Target, chalcone isomerase from Polaromonas eurypsychrophila (possibly one domain of the protein): MAAKPLEISGVQVDDPVSLHGATLQLIGAGIRFKTVFKVYVAALYADQKAVTPEGIYAVPGPKRLAITLLRDIDSDEIAKTFAKAINGPAFKGEAARLIPELSKIERTFEGTRKLLAGETMTIDWVPGTGTVITVKGQAQGAPFNDVEVFNVLLGIWIGPSAADWKLRDALLGKMP

Starting design, an 80-residue minibinder: QEDLERFLRAAFFLFFLNAPSGDDDGDDDDDDEDEYYYYYYYDEDEDEDGGGFFSPGQLAFFIRLVRLLLAAEARRRRAQ

A model of the two together, with the target as the first chain:
Amino acid sequence: MAAKPLEISGVQVDDPVSLHGATLQLIGAGIRFKTVFKVYVAALYADQKAVTPEGIYAVPGPKRLAITLLRDIDSDEIAKTFAKAINGPAFKGEAARLIPELSKIERTFEGTRKLLAGETMTIDWVPGTGTVITVKGQAQGAPFNDVEVFNVLLGIWIGPSAADWKLRDALLGKMP
Amino acid sequence: QEDLERFLRAAFFLFFLNAPSGDDDGDDDDDDEDEYYYYYYYDEDEDEDGGGFFSPGQLAFFIRLVRLLLAAEARRRRAQ
């Protein structure tokens, strides 16, 4: 039995999808807006549906958050934002211990690496392998075999500090 | 290490995609309909060194992520 695929802002959102031989259901999908501009389409996949962040974290098995950009993203602004964040007040207390490693990352943002509209990223939890981020289909570094890494990353979208509550609800399958 | 750097860079990029408006596109092009969100930013910080980048909660999530990644990386280095 196959669910009908949907399309959001020209992006095909498949349901189900395959991840390393496992079949994942689409939990929900939506658009990230910044003011009136569409930035990306996101789709959340898991082995079972759940309607709360805690419920999603508790689902066993592999999971995916898939992102397709709708706009080009300027790498210079990313680098500026990173530098400002690590030099700001959040990193003055105990978090200052993180600055040496983060400063290595700051230097790697130099240059004009850019992601373009239509390009994809995924965050995968793959039991036995770990948390994997891909960009344009290429894994970014070695997997982190710690599901908490995946859950904290996913919390960017569905956690209490998510910037876009409408996208959070859409990802959790709270359809209009 | 290069693996950690690549992962963290990708993670921050994903985090950046969720930054509030006004910190990455230049706030010169939005001058029409942002008055009510304007009050939120003025009430938070007189110095404005965050500039509406990320909420304190988002930064806490990022710091937690960085801590988890560094701990996981330390475990990987032990296994070498």

The site is a largely hydrophobic surface formed by target helices and strands. The binder's first helix lies against target residues such as Ile78, Phe109, Met121, Ile133 and Trp157, and ends near the target's Arg32 and Tyr40. Its third helix runs past the target's Phe91, Leu98, Phe144, Val149 and Val152.

Every structure and outcome described here is computed, and none is measured. Each round makes substitutions in the binder and compares the result with the reference, the best design so far.

## Round 1: F13T/F15I/E48I

With F13T/F15I/E48I, the design ranks about the same as the reference. In the first helix, Phe13 packs against the target's Ile73, Ile78, Leu115 and Met121, and the smaller threonine retains Ile78 and Met121. Ile15 meets target Ile156 just as Phe15 does. Loop residue Glu48 only grazes target Lys84, and isoleucine finds no lasting partner. In this combination, smaller side chains appear adequate at 13 and 15. The starting design remains the reference.

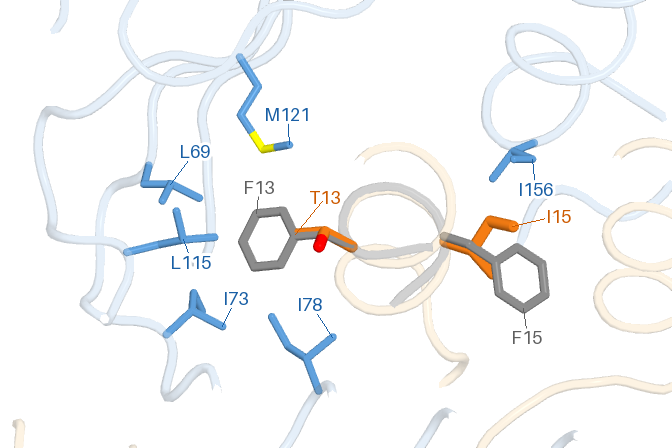
F13T and F15I near target Ile78, Met121 and Ile156, with old side chains in gray, new ones in orange and target residues in blue. Here and below, any dashes link polar atoms that lie close in one sampled model; the description keeps to bonds found in a majority of the models.

## Round 2: F61M/L65S/E73K

The F61M/L65S/E73K variant ranks worse. All these positions lie in the third helix. Methionine at 61 exchanges the phenylalanine's contact with target Pro160 for Val152, Gly155 and Ile156, while Lys73 gains a salt bridge to target Glu101 where glutamate only brushed Phe144. Leu65 packs against the target's Val152 and Leu153, but serine hardly reaches Val152. A small polar residue on this hydrophobic patch is a plausible cause of the decline, although it is not tested alone. The substitutions are dropped.

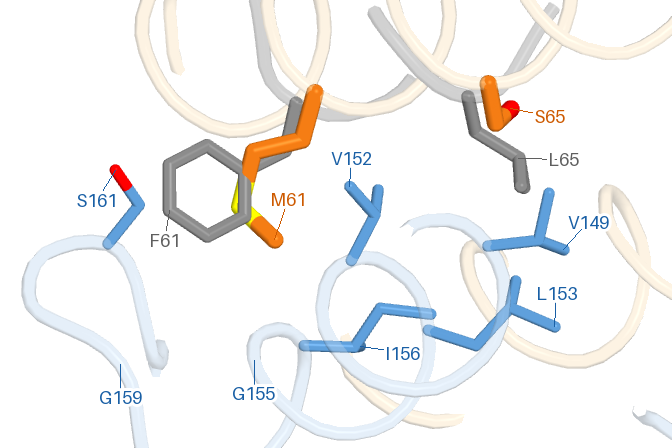
F61M and L65S beside target Val152, Leu153, Gly155 and Ile156.

## Round 3: A11P/F15Y/L65Q

A11P/F15Y/L65Q is predicted to diminish binding greatly. The variant has no reliable bound arrangement, so only the old contacts can guide us. Ala11 sits lightly against the target's Ile133 and Leu153, and proline, lacking a backbone NH, may disrupt the first helix there. Tyrosine adds a hydroxyl to the ring that meets target Ile156, and glutamine brings a polar amide to the hydrophobic patch at 65. Any of these could contribute, and none is kept.

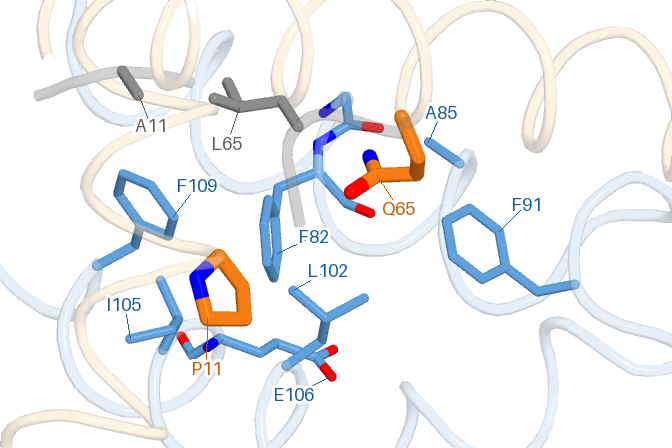
L65Q and A11P, with the variant laid onto the earlier design's pose and target Phe82, Phe91, Leu102 and Ile105 among the residues drawn.

## Round 4: N18V

N18V leaves the ranking essentially unchanged. At the end of the first helix, Asn18 hydrogen bonds to target Tyr40 and, through its backbone, to Arg32, while packing against Ile156 and Trp157. Valine keeps the packing and loses those bonds, but the backbone of binder Leu17 now bonds to Tyr40. This compensation may explain why a nonpolar residue is tolerated. The reference retains Asn18.

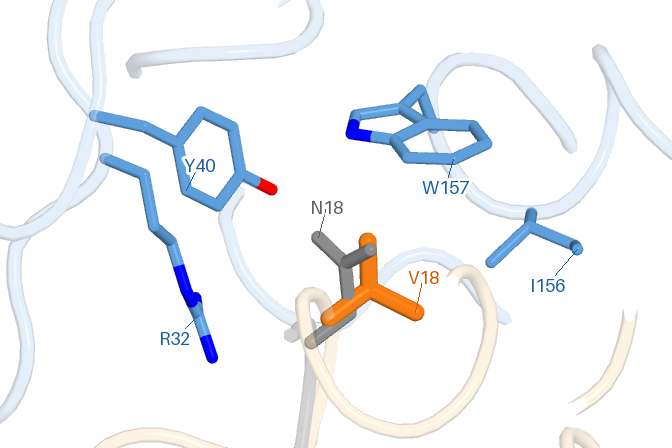
N18V among target Arg32, Tyr40, Ile156 and Trp157.

## Round 5: R76M

Predicted binding holds steady with R76M. Near the end of the third helix, Arg76 hydrogen bonds to the backbone of target Pro143 and rests against Phe144. Methionine cannot donate that bond and only skims Pro143 and Asn145. The arginine's peripheral contacts seem to add little, perhaps because water competes for them. The reference stands.

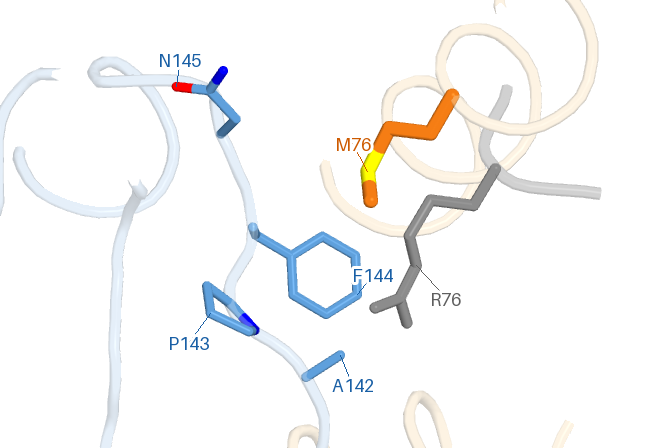
R76M next to the target loop from Ala142 to Asn145.

## Round 6: R9W/G51Q/A72M

Together, R9W/G51Q/A72M rank level with the reference. In the first helix, Arg9 packs against the target's Thr108 and Phe109 and hydrogen bonds to Thr108. Tryptophan extends the packing to Thr112, Val135 and Gln140 and bonds to Thr112 instead. In the third helix, Met72 reaches beyond alanine's partner, target Phe144, to Asn145, Asp146 and Val149. Loop position 51 makes no persistent contact in either form.

The added packing may be offset elsewhere, since binder Arg75 loses its salt bridge to target Asp146 and binder Leu68 leaves target Val152. The variant is set aside.

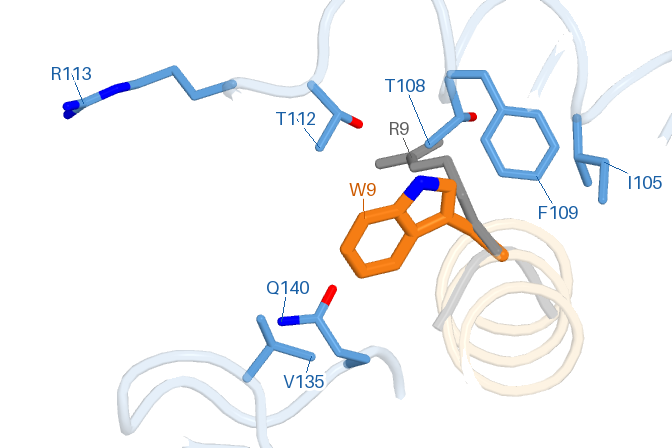
R9W with target Thr108, Phe109, Thr112, Val135 and Gln140.

## Round 7: L69V

L69V makes no appreciable difference to the ranking. In the binder's third helix, valine touches the same target residues as leucine, Phe144 and Val149, although binder Phe7 loses contact with target Leu153. A shorter hydrophobic side chain apparently suffices here. The reference keeps its leucine.

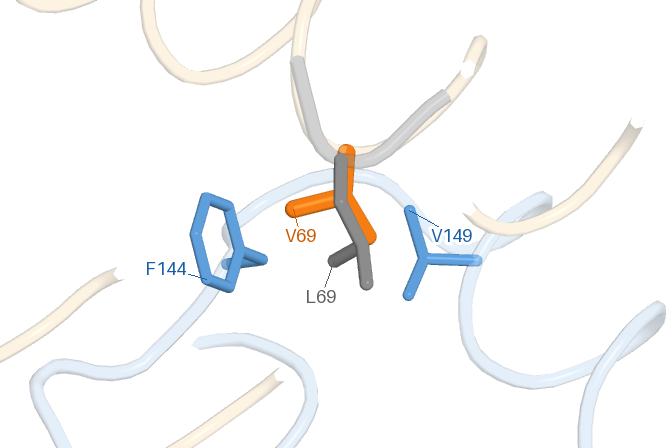
L69V against target Phe144 and Val149.

## Round 8: F13W

The F13W design ranks alongside the reference. The larger ring keeps the target's Ile78, Leu115 and Met121, gives up Ile73, and adds Phe109, Thr112 and Val135. Meanwhile, binder Asn18 trades its hydrogen bond to target Tyr40 for one to the backbone of Ile156. Taken with round 1, this suggests an adaptable pocket in which extra bulk earns no net advantage. Phe13 stays.

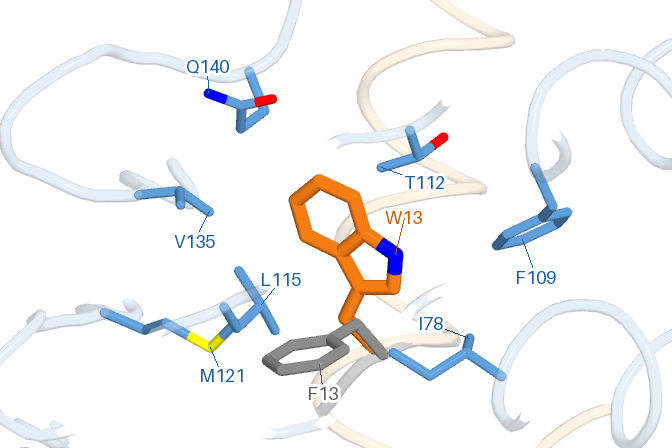
F13W surrounded by target Ile78, Phe109, Thr112, Leu115, Met121 and Val135.

## Round 9: E48Q

E48Q is neutral in its predicted effect on binding. Removing the charge from this loop residue ends a faint contact with target Lys84, and glutamine forms no stable replacement. As in round 1, position 48 seems to contribute little. The reference is unchanged.

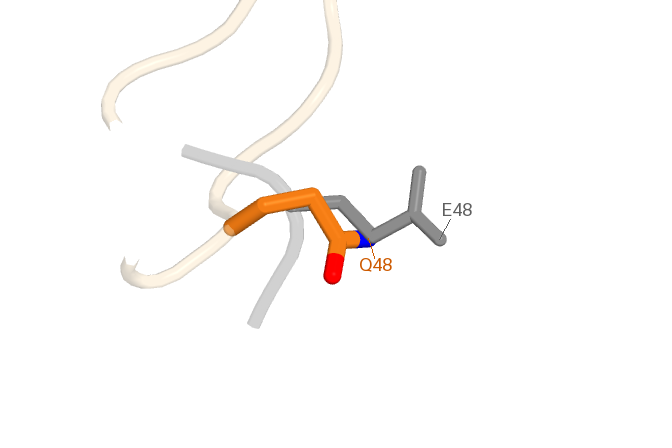
E48Q, with no target residue close enough to be drawn.

## Round 10: L17N/G51W/I63W

L17N/G51W/I63W ranks far worse. Binder Leu17 packs against the target's Tyr40, Leu69 and Ile73, and its backbone hydrogen bonds to Arg32. Asparagine retains only Ile73 and is a poor chemical match for these largely nonpolar surroundings.

Trp51 gains a contact with target Ala85. In the third helix, Trp63 keeps isoleucine's target partners Phe91 and Ala95 but exchanges Ala90 for Glu94 and Leu98. Binder Phe12 also loses target Ile78 and Thr81. Lost packing at 17 and crowding by the tryptophans are both possible explanations, which this round cannot separate. Nothing is carried forward.

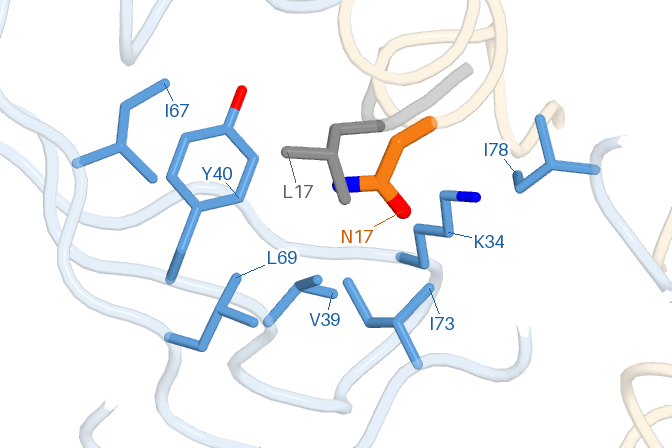
L17N near target Tyr40, Ile67, Leu69 and Ile73.

## Round 11: L14I/E48K/L65Q

A large drop in predicted binding follows L14I/E48K/L65Q. No dependable pose emerges from which to read new contacts. In the first helix, Leu14 nests among the target's Met121, Ile123, Ile133 and Trp157, where isoleucine's branch near the backbone might fit poorly. Position 48 has tolerated other changes, though lysine could repel target Lys84. L65Q also appears in round 3, which casts suspicion on a polar residue at 65 without isolating it. The variant is discarded.

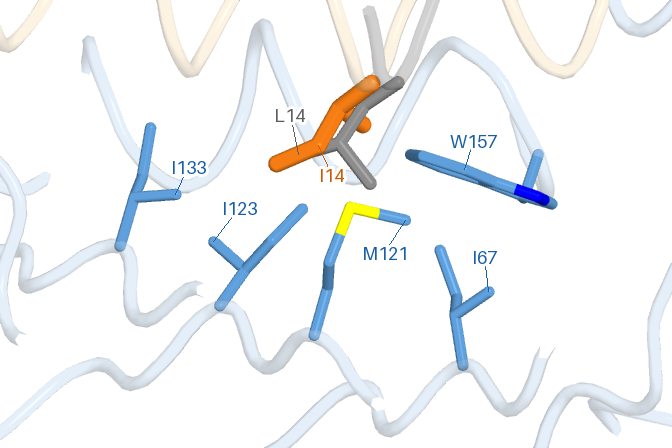
L14I with target Ile67, Met121, Ile123, Ile133 and Trp157.

## Round 12: L8I

L8I is predicted to boost binding. Both leucine and isoleucine pack against target Ile105 from the first helix, so the local contacts do not explain the gain. Farther away, binder Tyr36 and Tyr39 now meet target Phe37, and binder Tyr37 hydrogen bonds to target Glu77. A subtle change in how the binder sits may be responsible. This design becomes the reference.

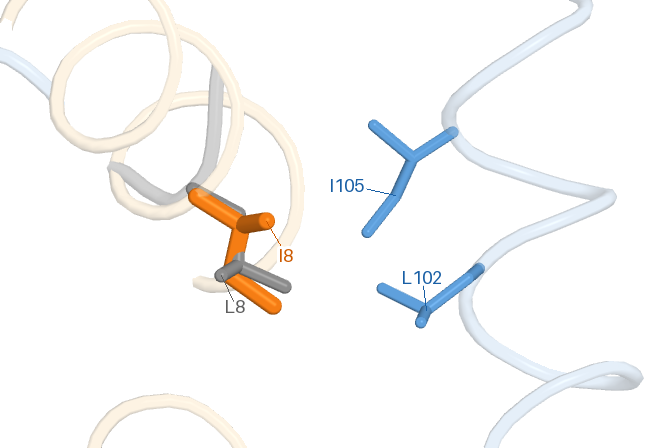
L8I beside target Leu102 and Ile105.

## Round 13: S21G/I63L/L68W

Against the new reference, S21G/I63L/L68W ranks far worse. The binder shifts on the target. Loop residue Ser21 rests against target Lys34, whereas glycine only brushes Lys84. Leucine at 63 keeps target Phe91 but loses Ala90 and Ala95, and tryptophan at 68, also in the third helix, keeps target Val149 while moving from Glu148 to Asp146.

The first helix is affected too, with binder Phe12 losing target Thr81 and binder Phe16 losing Ile73. Altered side-chain shapes or a more flexible loop may unsettle the fit, but no single substitution can be blamed. The L8I design remains the reference.

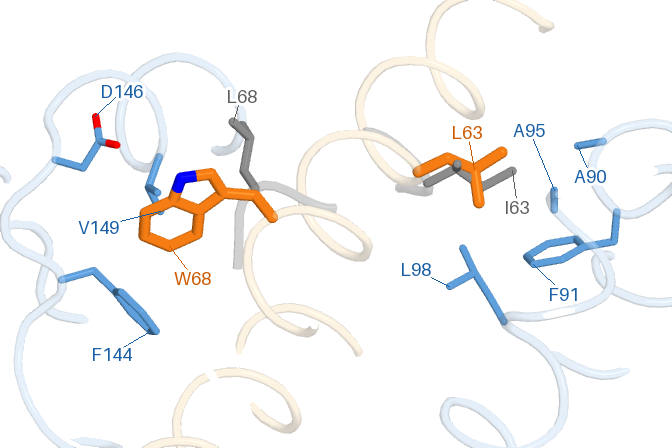
I63L and L68W with target Ala90, Phe91, Ala95, Asp146 and Val149.

## Round 14: L59Q/F61L/R67S

With L59Q/F61L/R67S, all in the third helix, the design ranks better. Gln59 preserves leucine's contact with target Ala90. Phe61 lies against the target's Gly155 and Pro160, while leucine meets Val152, Gly155 and Ile156, a surface well suited to an aliphatic side chain. Ser67 replaces arginine's packing on target Leu98 with a hydrogen bond to Arg97, and removes a positive charge near that residue.

The credit cannot be divided among them. Methionine at 61 reaches the same target residues in round 2, which is consistent with that round's decline arising at another position. All three substitutions join L8I in the reference.

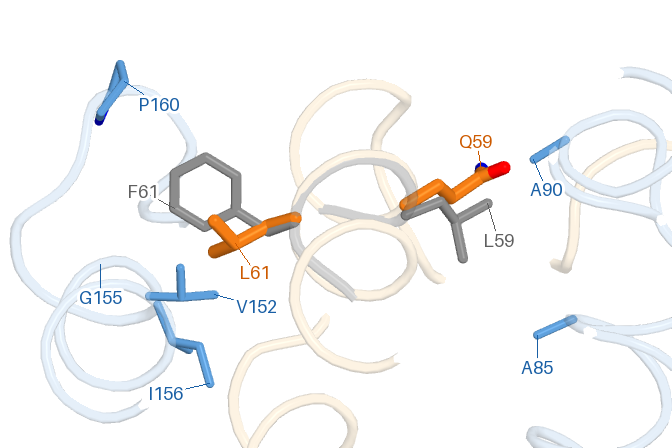
F61L and L59Q near target Ala90, Val152, Gly155, Ile156 and Pro160.

## Round 15: D23A

D23A ranks on a par with the reference. This loop aspartate scarcely reaches target Thr35, and alanine makes no steady contact, so there is probably little to lose. A new salt bridge between binder Glu35 and target Arg71 brings no evident benefit. Asp23 is retained.

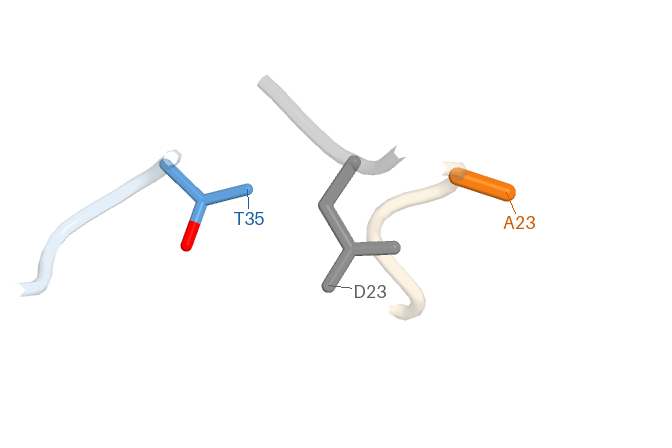
D23A near target Thr35.

## The final design

The best design is that of round 14, carrying L8I/L59Q/F61L/R67S. It ranks far better than the starting design, and its interface is predicted with confidence.

Final sequence: QEDLERFIRAAFFLFFLNAPSGDDDGDDDDDDEDEYYYYYYYDEDEDEDGGGFFSPGQQALFIRLVSLLLAAEARRRRAQ

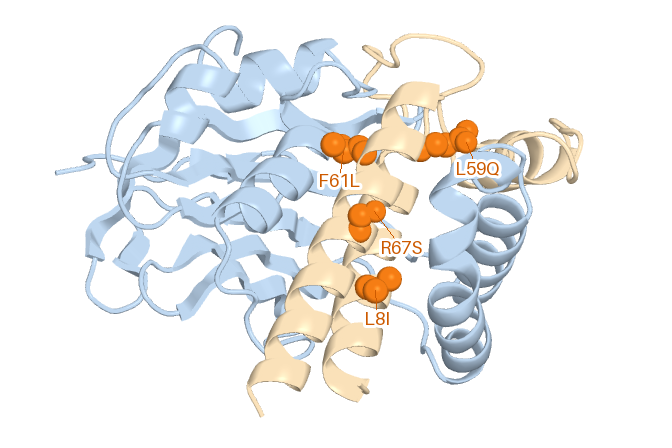
The final complex, with the target in pale blue, the binder in pale orange and the side chains that differ from the start as orange spheres.

## What this target wants

The predictions favor a binder with hydrophobic faces on its first and third helices. In the first, Phe7, Phe12, Leu14, Phe16 and Leu17 cover the target's nonpolar surface, including Ile78, Ile133 and Trp157, while the backbone at 17 and 19 bonds to target Arg32. In the third, Phe62, Ile63, Leu65 and Val66 meet the target's Phe91, Leu102 and Val152, among others. The aromatic residues at 7, 12, 16 and 62 are never varied, so their importance is inferred from contacts alone.

Isoleucine is preferred to leucine at binder position 8, the only gain traced to a single substitution. Glutamine at 59, leucine at 61 and serine at 67 are favored as a set. Positions 13, 18, 48, 69 and 76 accept the alternatives tried in the level-ranking designs, and extra bulk at 9, 13 or 72 brings no predicted gain.

The clearest thing to avoid is a polar residue at 65, since every variant carrying one ranks worse. Proline at 11, isoleucine at 14, asparagine at 17, reshaping Ile63 and tryptophan at 68 also call for caution, although each is seen only in combination with other substitutions.